User: Here is the target, a nuclear transport factor 2 family protein from Pseudomonadota: MAHSADSRIEAATEYFRRIDRGDPTILDLFTDDVEVYFPKFGVGYGKAEFMELAKGLMGSLKSIRHDIDRLTFHVAGDHVIVEGFESGVMADGTPWPIEGRSEGRFANVFAFDGDLIRRLYIYADPDFASTHEERFLWGDKVRMSKDWKR

And here is a 72-residue minibinder: SNRERRRRLIRQIHERITANEDEPLTDEQLAEIRRLQAELAEAIAAADDDPAEDALVLDFFIFMLNKNLANR

Co-folded model of the target and the binder:
Amino acid sequence: MAHSADSRIEAATEYFRRIDRGDPTILDLFTDDVEVYFPKFGVGYGKAEFMELAKGLMGSLKSIRHDIDRLTFHVAGDHVIVEGFESGVMADGTPWPIEGRSEGRFANVFAFDGDLIRRLYIYADPDFASTHEERFLWGDKVRMSKDWKR
Amino acid sequence: SNRERRRRLIRQIHERITANEDEPLTDEQLAEIRRLQAELAEAIAAADDDPAEDALVLDFFIFMLNKNLANR
């Protein structure tokens, strides 16, 4: 069966929907040998290591949401690159992003085998609630994008 | 199959936990969720003839369901 860019974009979008609603069937979107990357976790191999990452992240968060209407897609062969904005609440109740400290920007690089995700590299700020701002303040302030409104 | 039954129960439980998220779960809704969780536990116990590789996936499903429920 031919695999179109549109079906892969839909598969990437469905990943975000299932993450946001805590859907246990998210594992069905992946190949058995999926590779996953997240900052401070590193690279995980197979669904078992994806599950380890997911349990750690879900344990640290009360909720997460991806703004589906603001996803940007770039297609390159069997890869779909997604840029977007995420938000949520930490397990302790702290909402994020915090205005003036972060915008919740992320990028994901999906690589597909057919319509299944073979590799998912997540490039997001692991300090969701900006609790370590003083370590990573490269200038005199955090600079917000001119058109950021959330 | 028992695997398919476990999968259907997991979907049913998730759907009931996440339904109507704007309102607290009623006692009747919680009782139904607990009844389905008991059915899932029975299906897991009856899966002694299923491959052990499913154990990690089931643990993950249960973790995610419990996380969703705790958030209600």

How does it sit?

Advisor: Its third helix lays Leu56, Val57, Phe60, Phe61, Phe63 and Met64 across a patch that includes target Pro24, Leu27, Met51 and Met58. Binder Arg7 and Asp59 form salt bridges with target Asp28 and Lys55, while His14, Lys67, Asn68 and Asn71 hydrogen-bond to the target's backbone. All structures and outcomes here are predicted, not measured.

User: Call the best design so far the template. What does a step with Val57Tyr and Asp59Trp do?

Advisor: It is predicted to be very harmful. Val57 lies against target Leu27 and Met51, and Asp59 pairs with target Lys55, but the variant cannot be placed reliably. Crowding or the missing charge could be responsible.

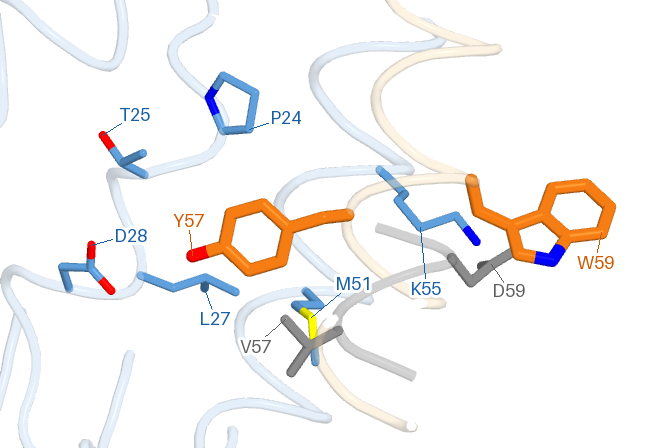
Val57Tyr and Asp59Trp overlaid on the template pose near target Leu27, Met51 and Lys55, with old side chains gray, new ones orange and target residues blue. Dashes in these pictures mark polar contacts in a single prediction; some don't hold up in repeat predictions, and the text doesn't count them.

User: What about Glu53Asp?

Advisor: It gives a poorer predicted binder. Neither acid touches the target consistently, so contacts don't explain this. Aspartate's lower helix propensity may play a part.

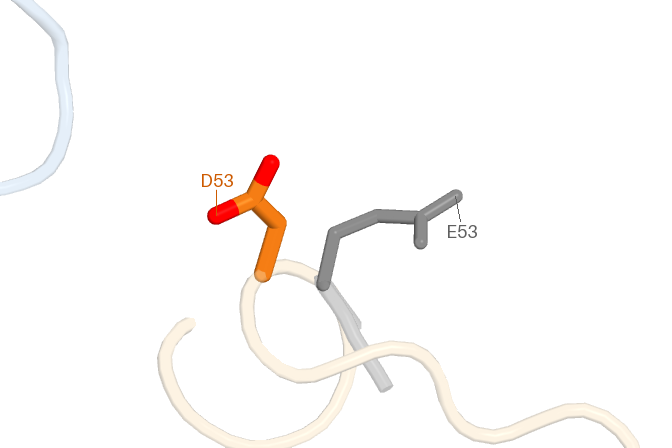
Glu53Asp, with no target residue nearby.

User: And Glu21His with Phe61Val?

Advisor: The variant is inferior by the score. Binder loop position 21 gives up only a glancing contact, while valine loses Phe61's contact with target Pro24. Rings stack well on proline, which suggests a cause, though neither edit is isolated.

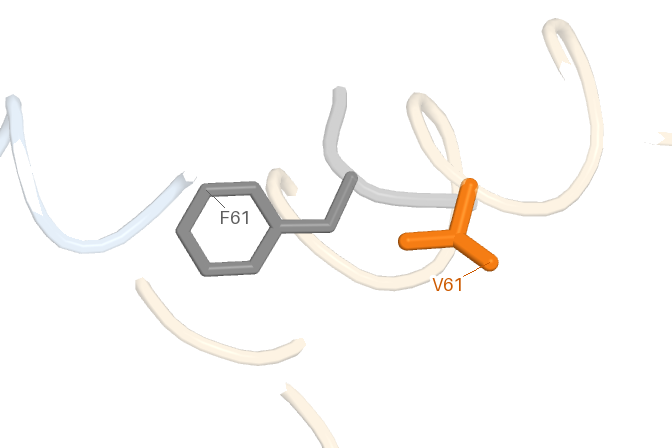
Phe61Val, with the template overlaid on the new pose.

User: How do Arg7His and Leu56Phe fare?

Advisor: This design is predicted to bind far worse, and its placement is uncertain. Histidine is a poor substitute in Arg7's salt bridge to target Asp28, and phenylalanine may not fit Leu56's place against target Ala48 and Met51.

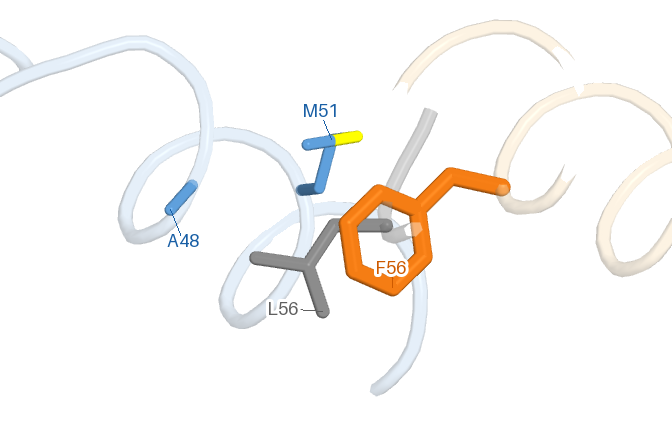
Leu56Phe overlaid on the template pose beside target Ala48 and Met51.

User: What does Lys67Leu do?

Advisor: It is predicted to be harmful. Leucine still touches target Met58 but loses lysine's hydrogen bonds to the backbone of target Met58 and Leu61. Carbonyls exposed at that helix end probably favor a donor.

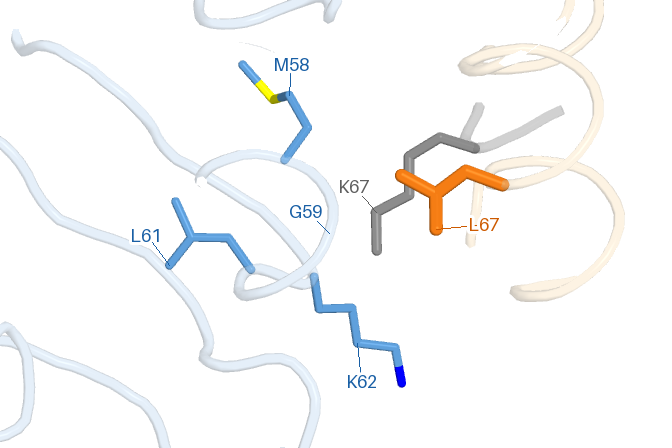
Lys67Leu beside target Met58 and Leu61.

User: And His14Glu?

Advisor: It is predicted to be harmless, scoring about the same, and the template stays. This first-helix position loses its hydrogen bonds to the backbone of target Arg21 and Gly22 and puts an acid beside target Asp23. The contacts don't explain the tolerance.

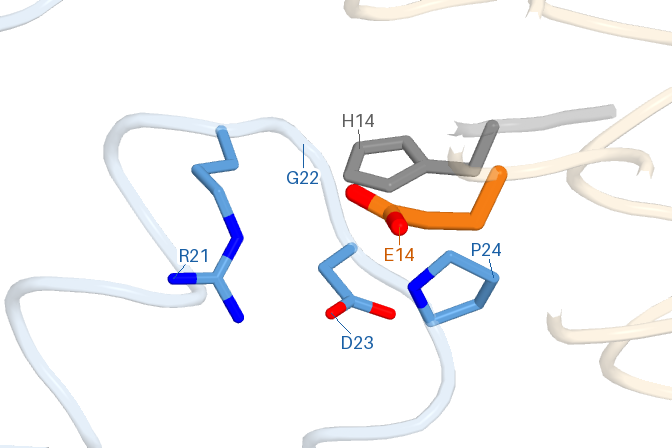
His14Glu beside target Arg21, Gly22 and Asp23.

User: What about Asn68Tyr?

Advisor: It gives a better predicted binder and becomes the template. Asparagine's hydrogen bond to the backbone of target Gly22 disappears, and tyrosine finds no lasting partner. Binder Glu53 now reaches target Lys47, though it also nears two target acids, so any benefit may be indirect.

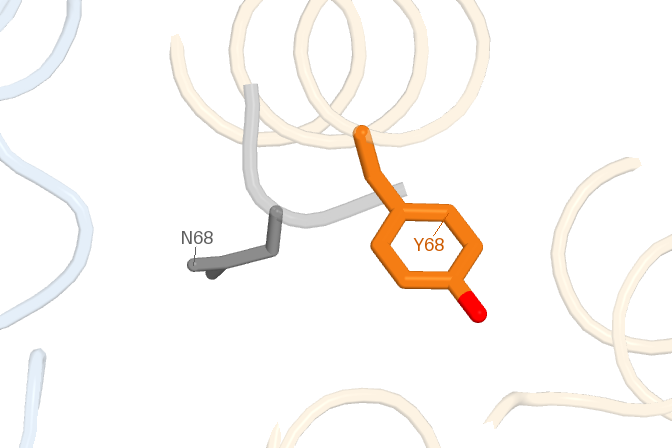
Asn68Tyr, with the earlier binder overlaid on the new pose.

User: How does Val57Ala fare?

Advisor: It is far inferior by the score. In this template Val57 rests on target Pro24, whereas alanine just grazes target Met51. The binder shifts and loses Arg7's salt bridge, suggesting that valine's bulk helps seat the helix.

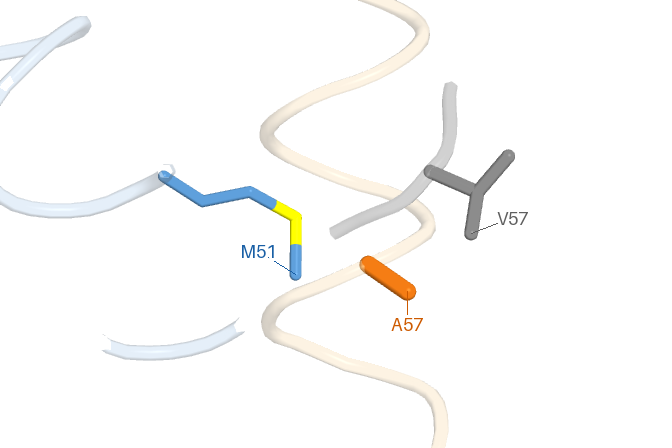
Val57Ala near target Met51, with the template overlaid on the new pose.

User: What about Glu53Asp together with Phe60Trp?

Advisor: The pair is predicted to be helpful, and both edits carry forward. Asp53 keeps the salt bridge to target Lys47, and Trp60, like phenylalanine, touches target Met51, Ala54, Lys55 and Met58. The larger ring may cover this largely nonpolar surface more fully, but the step doesn't separate the edits.

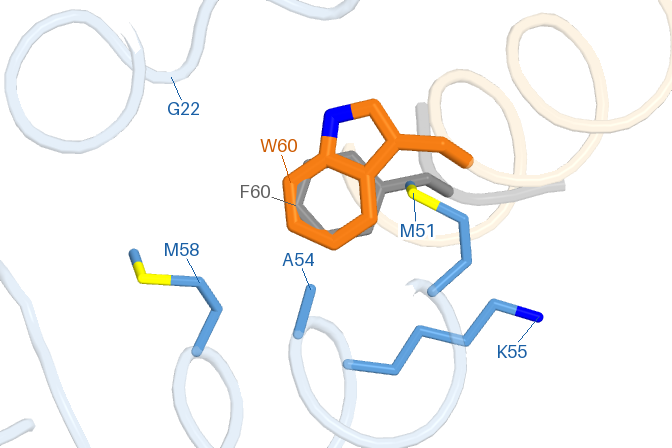
Phe60Trp among target Met51, Ala54, Lys55 and Met58.

User: And Arg72Gln?

Advisor: The result is a far poorer predicted binder. Neither residue at the binder's tail holds on to the target. Elsewhere, Arg7's salt bridge and His14's hydrogen bond to target Gly22 disappear, for no evident local reason.

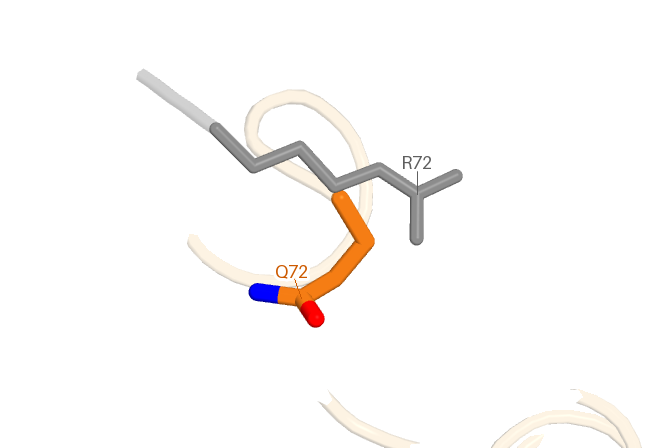
Arg72Gln, with the template overlaid on the new pose.

User: What do His14Gln, Glu28Gly and Trp60Phe do together?

Advisor: They are predicted to be very harmful. Gln14 loses histidine's hydrogen bonds to the target backbone, and Phe60 leaves target Met58 while reaching target Asp23 and Pro24. Binder position 28 stays off the interface, but glycine could loosen the second helix. Any of them may contribute.

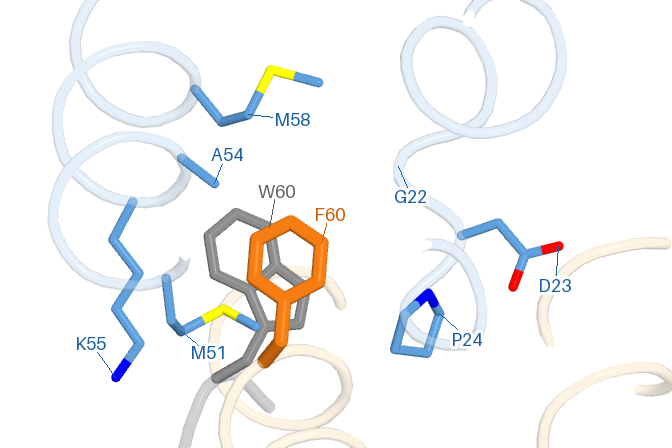
Trp60Phe near target Pro24, Met51 and Met58.

User: And Val57Ala, Met64Gln and Lys67Ile?

Advisor: That variant is predicted to bind far worse, with no dependable pose. Val57Ala already scores badly alone, and isoleucine cannot replace Lys67's hydrogen bond to target Met58. Binder Met64 only brushes that residue, so its share is unclear.

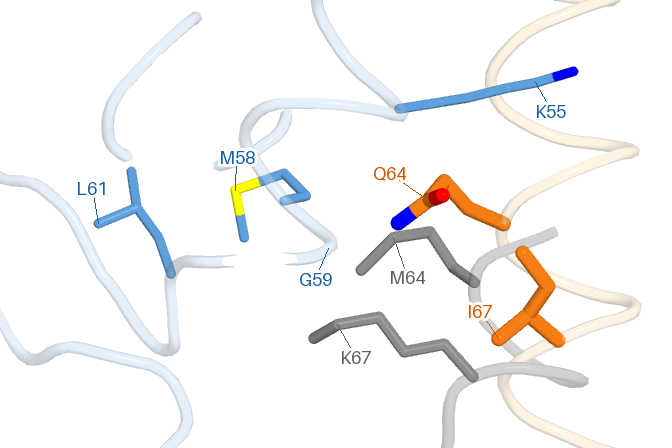
Lys67Ile and Met64Gln overlaid on the template pose near target Met58 and Leu61.

User: How about Asp53Phe, Leu56Tyr and Phe63Asp?

Advisor: This step is far inferior by the score, and no clear binding arrangement emerges. It removes the acid paired with target Lys47, enlarges a leucine fitted against target Leu27, Lys47 and Ala48, and swaps a ring lying on target Lys55 for a charge. Their effects can't be separated.

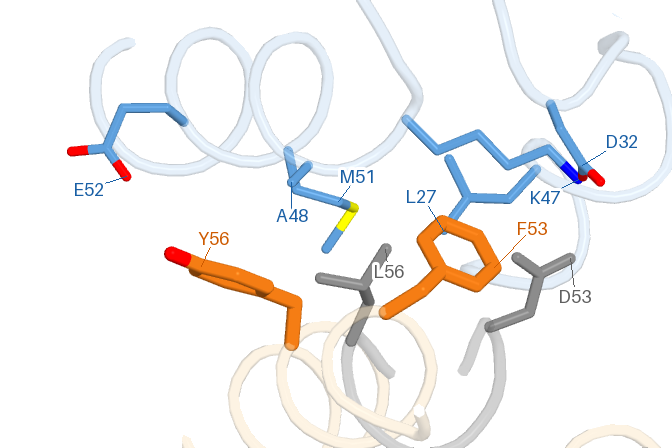
Asp53Phe and Leu56Tyr near target Leu27, Lys47 and Ala48.

User: What comes of Asp53Glu with Val57Thr?

Advisor: It is a much poorer predicted binder. Glu53 loses the salt bridge to target Lys47, and Thr57 only skims target Pro24 and Leu27. Threonine is about valine's size, so its hydroxyl may suit this nonpolar spot poorly, although either edit could matter.

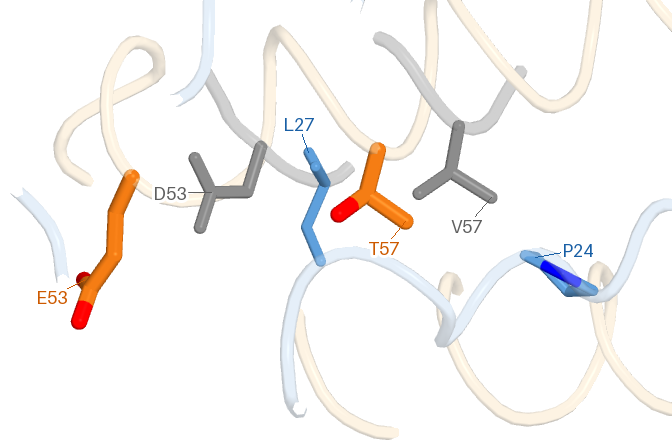
Asp53Glu and Val57Thr with target Pro24 and Leu27, the template overlaid on the new pose.

User: And Glu21Pro, Tyr68Arg and Arg72Gln?

Advisor: The combination is superior by the score and becomes the template. None of these positions engages the target steadily before or after, but Trp60 gains contact with target Gly22 and Pro24, including a hydrogen bond to the Gly22 backbone. Proline might stiffen the binder's loop. Arg72Gln alone is predicted to be very harmful, so its effect seems to depend on context.

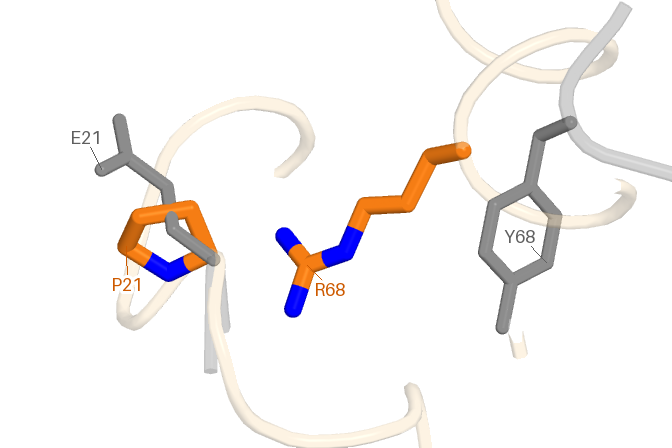
Glu21Pro and Tyr68Arg, with no target residue nearby.

User: What about Arg7Asn, Val57Leu and Phe61Leu?

Advisor: The design is predicted to bind worse. Leu57 touches target Leu27 as well as Pro24, but Asn7 loses the salt bridge to target Asp28, and binder Leu61 loses contact with target Pro24. Those losses may outweigh any gain.

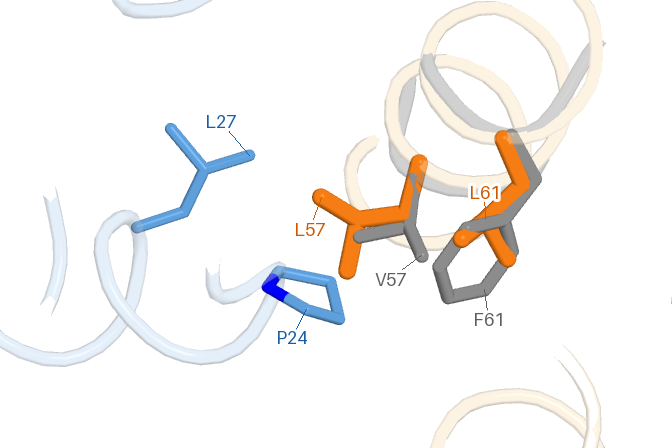
Val57Leu and Phe61Leu near target Pro24 and Leu27.

User: And Leu56Phe with Lys67Tyr?

Advisor: Together they are predicted to be very harmful. Phe56 keeps target Ala48 but loses Leu27 and Lys47. Tyr67 hydrogen-bonds to the target backbone at Ile64 instead of Met58 and Leu61. The binder shifts and Arg7's salt bridge breaks, perhaps because the rings need more room.

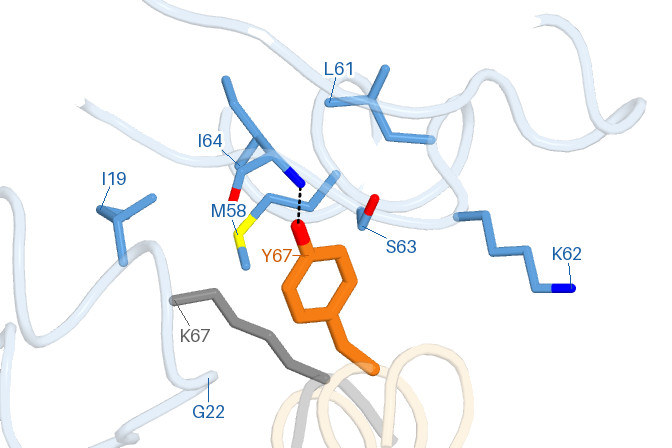
Lys67Tyr near target Gly22, Met58 and Ile64, with the template overlaid on the new pose.

User: Which design ranks highest overall?

Advisor: The template carrying Glu21Pro, Glu53Asp, Phe60Trp, Asn68Arg and Arg72Gln, predicted to bind far better than the start: SNRERRRRLIRQIHERITANPDEPLTDEQLAEIRRLQAELAEAIAAADDDPADDALVLDWFIFMLNKRLANQ

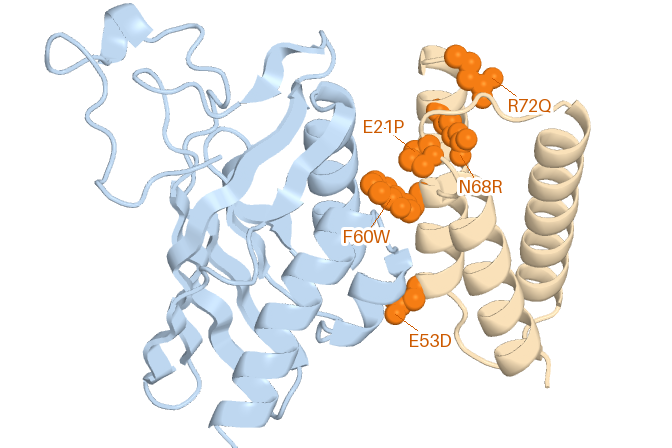
The final complex, with the target pale blue, the binder pale orange and changed side chains as orange spheres.

User: What does this target want from a binder?

Advisor: The predictions favor a closely fitted nonpolar face on the third helix: leucine at 56 against target Leu27 and Ala48, valine at 57 and phenylalanine at 61 on target Pro24, tryptophan at 60 spanning target Gly22 to Met58, and phenylalanine at 63 along target Lys55. Around it, they favor Lys67 donating hydrogen bonds to the target backbone, and retain Arg7, Asp53 and Asp59 opposite target Asp28, Lys47 and Lys55.

Single edits argue against shrinking binder position 57 or making 67 nonpolar. Combined edits argue, less directly, against rings at 56 or 57, smaller residues at 61, and removing Arg7. Binder positions off the interface, such as 72, can also sway the predictions and are best judged alongside the edits that accompany them.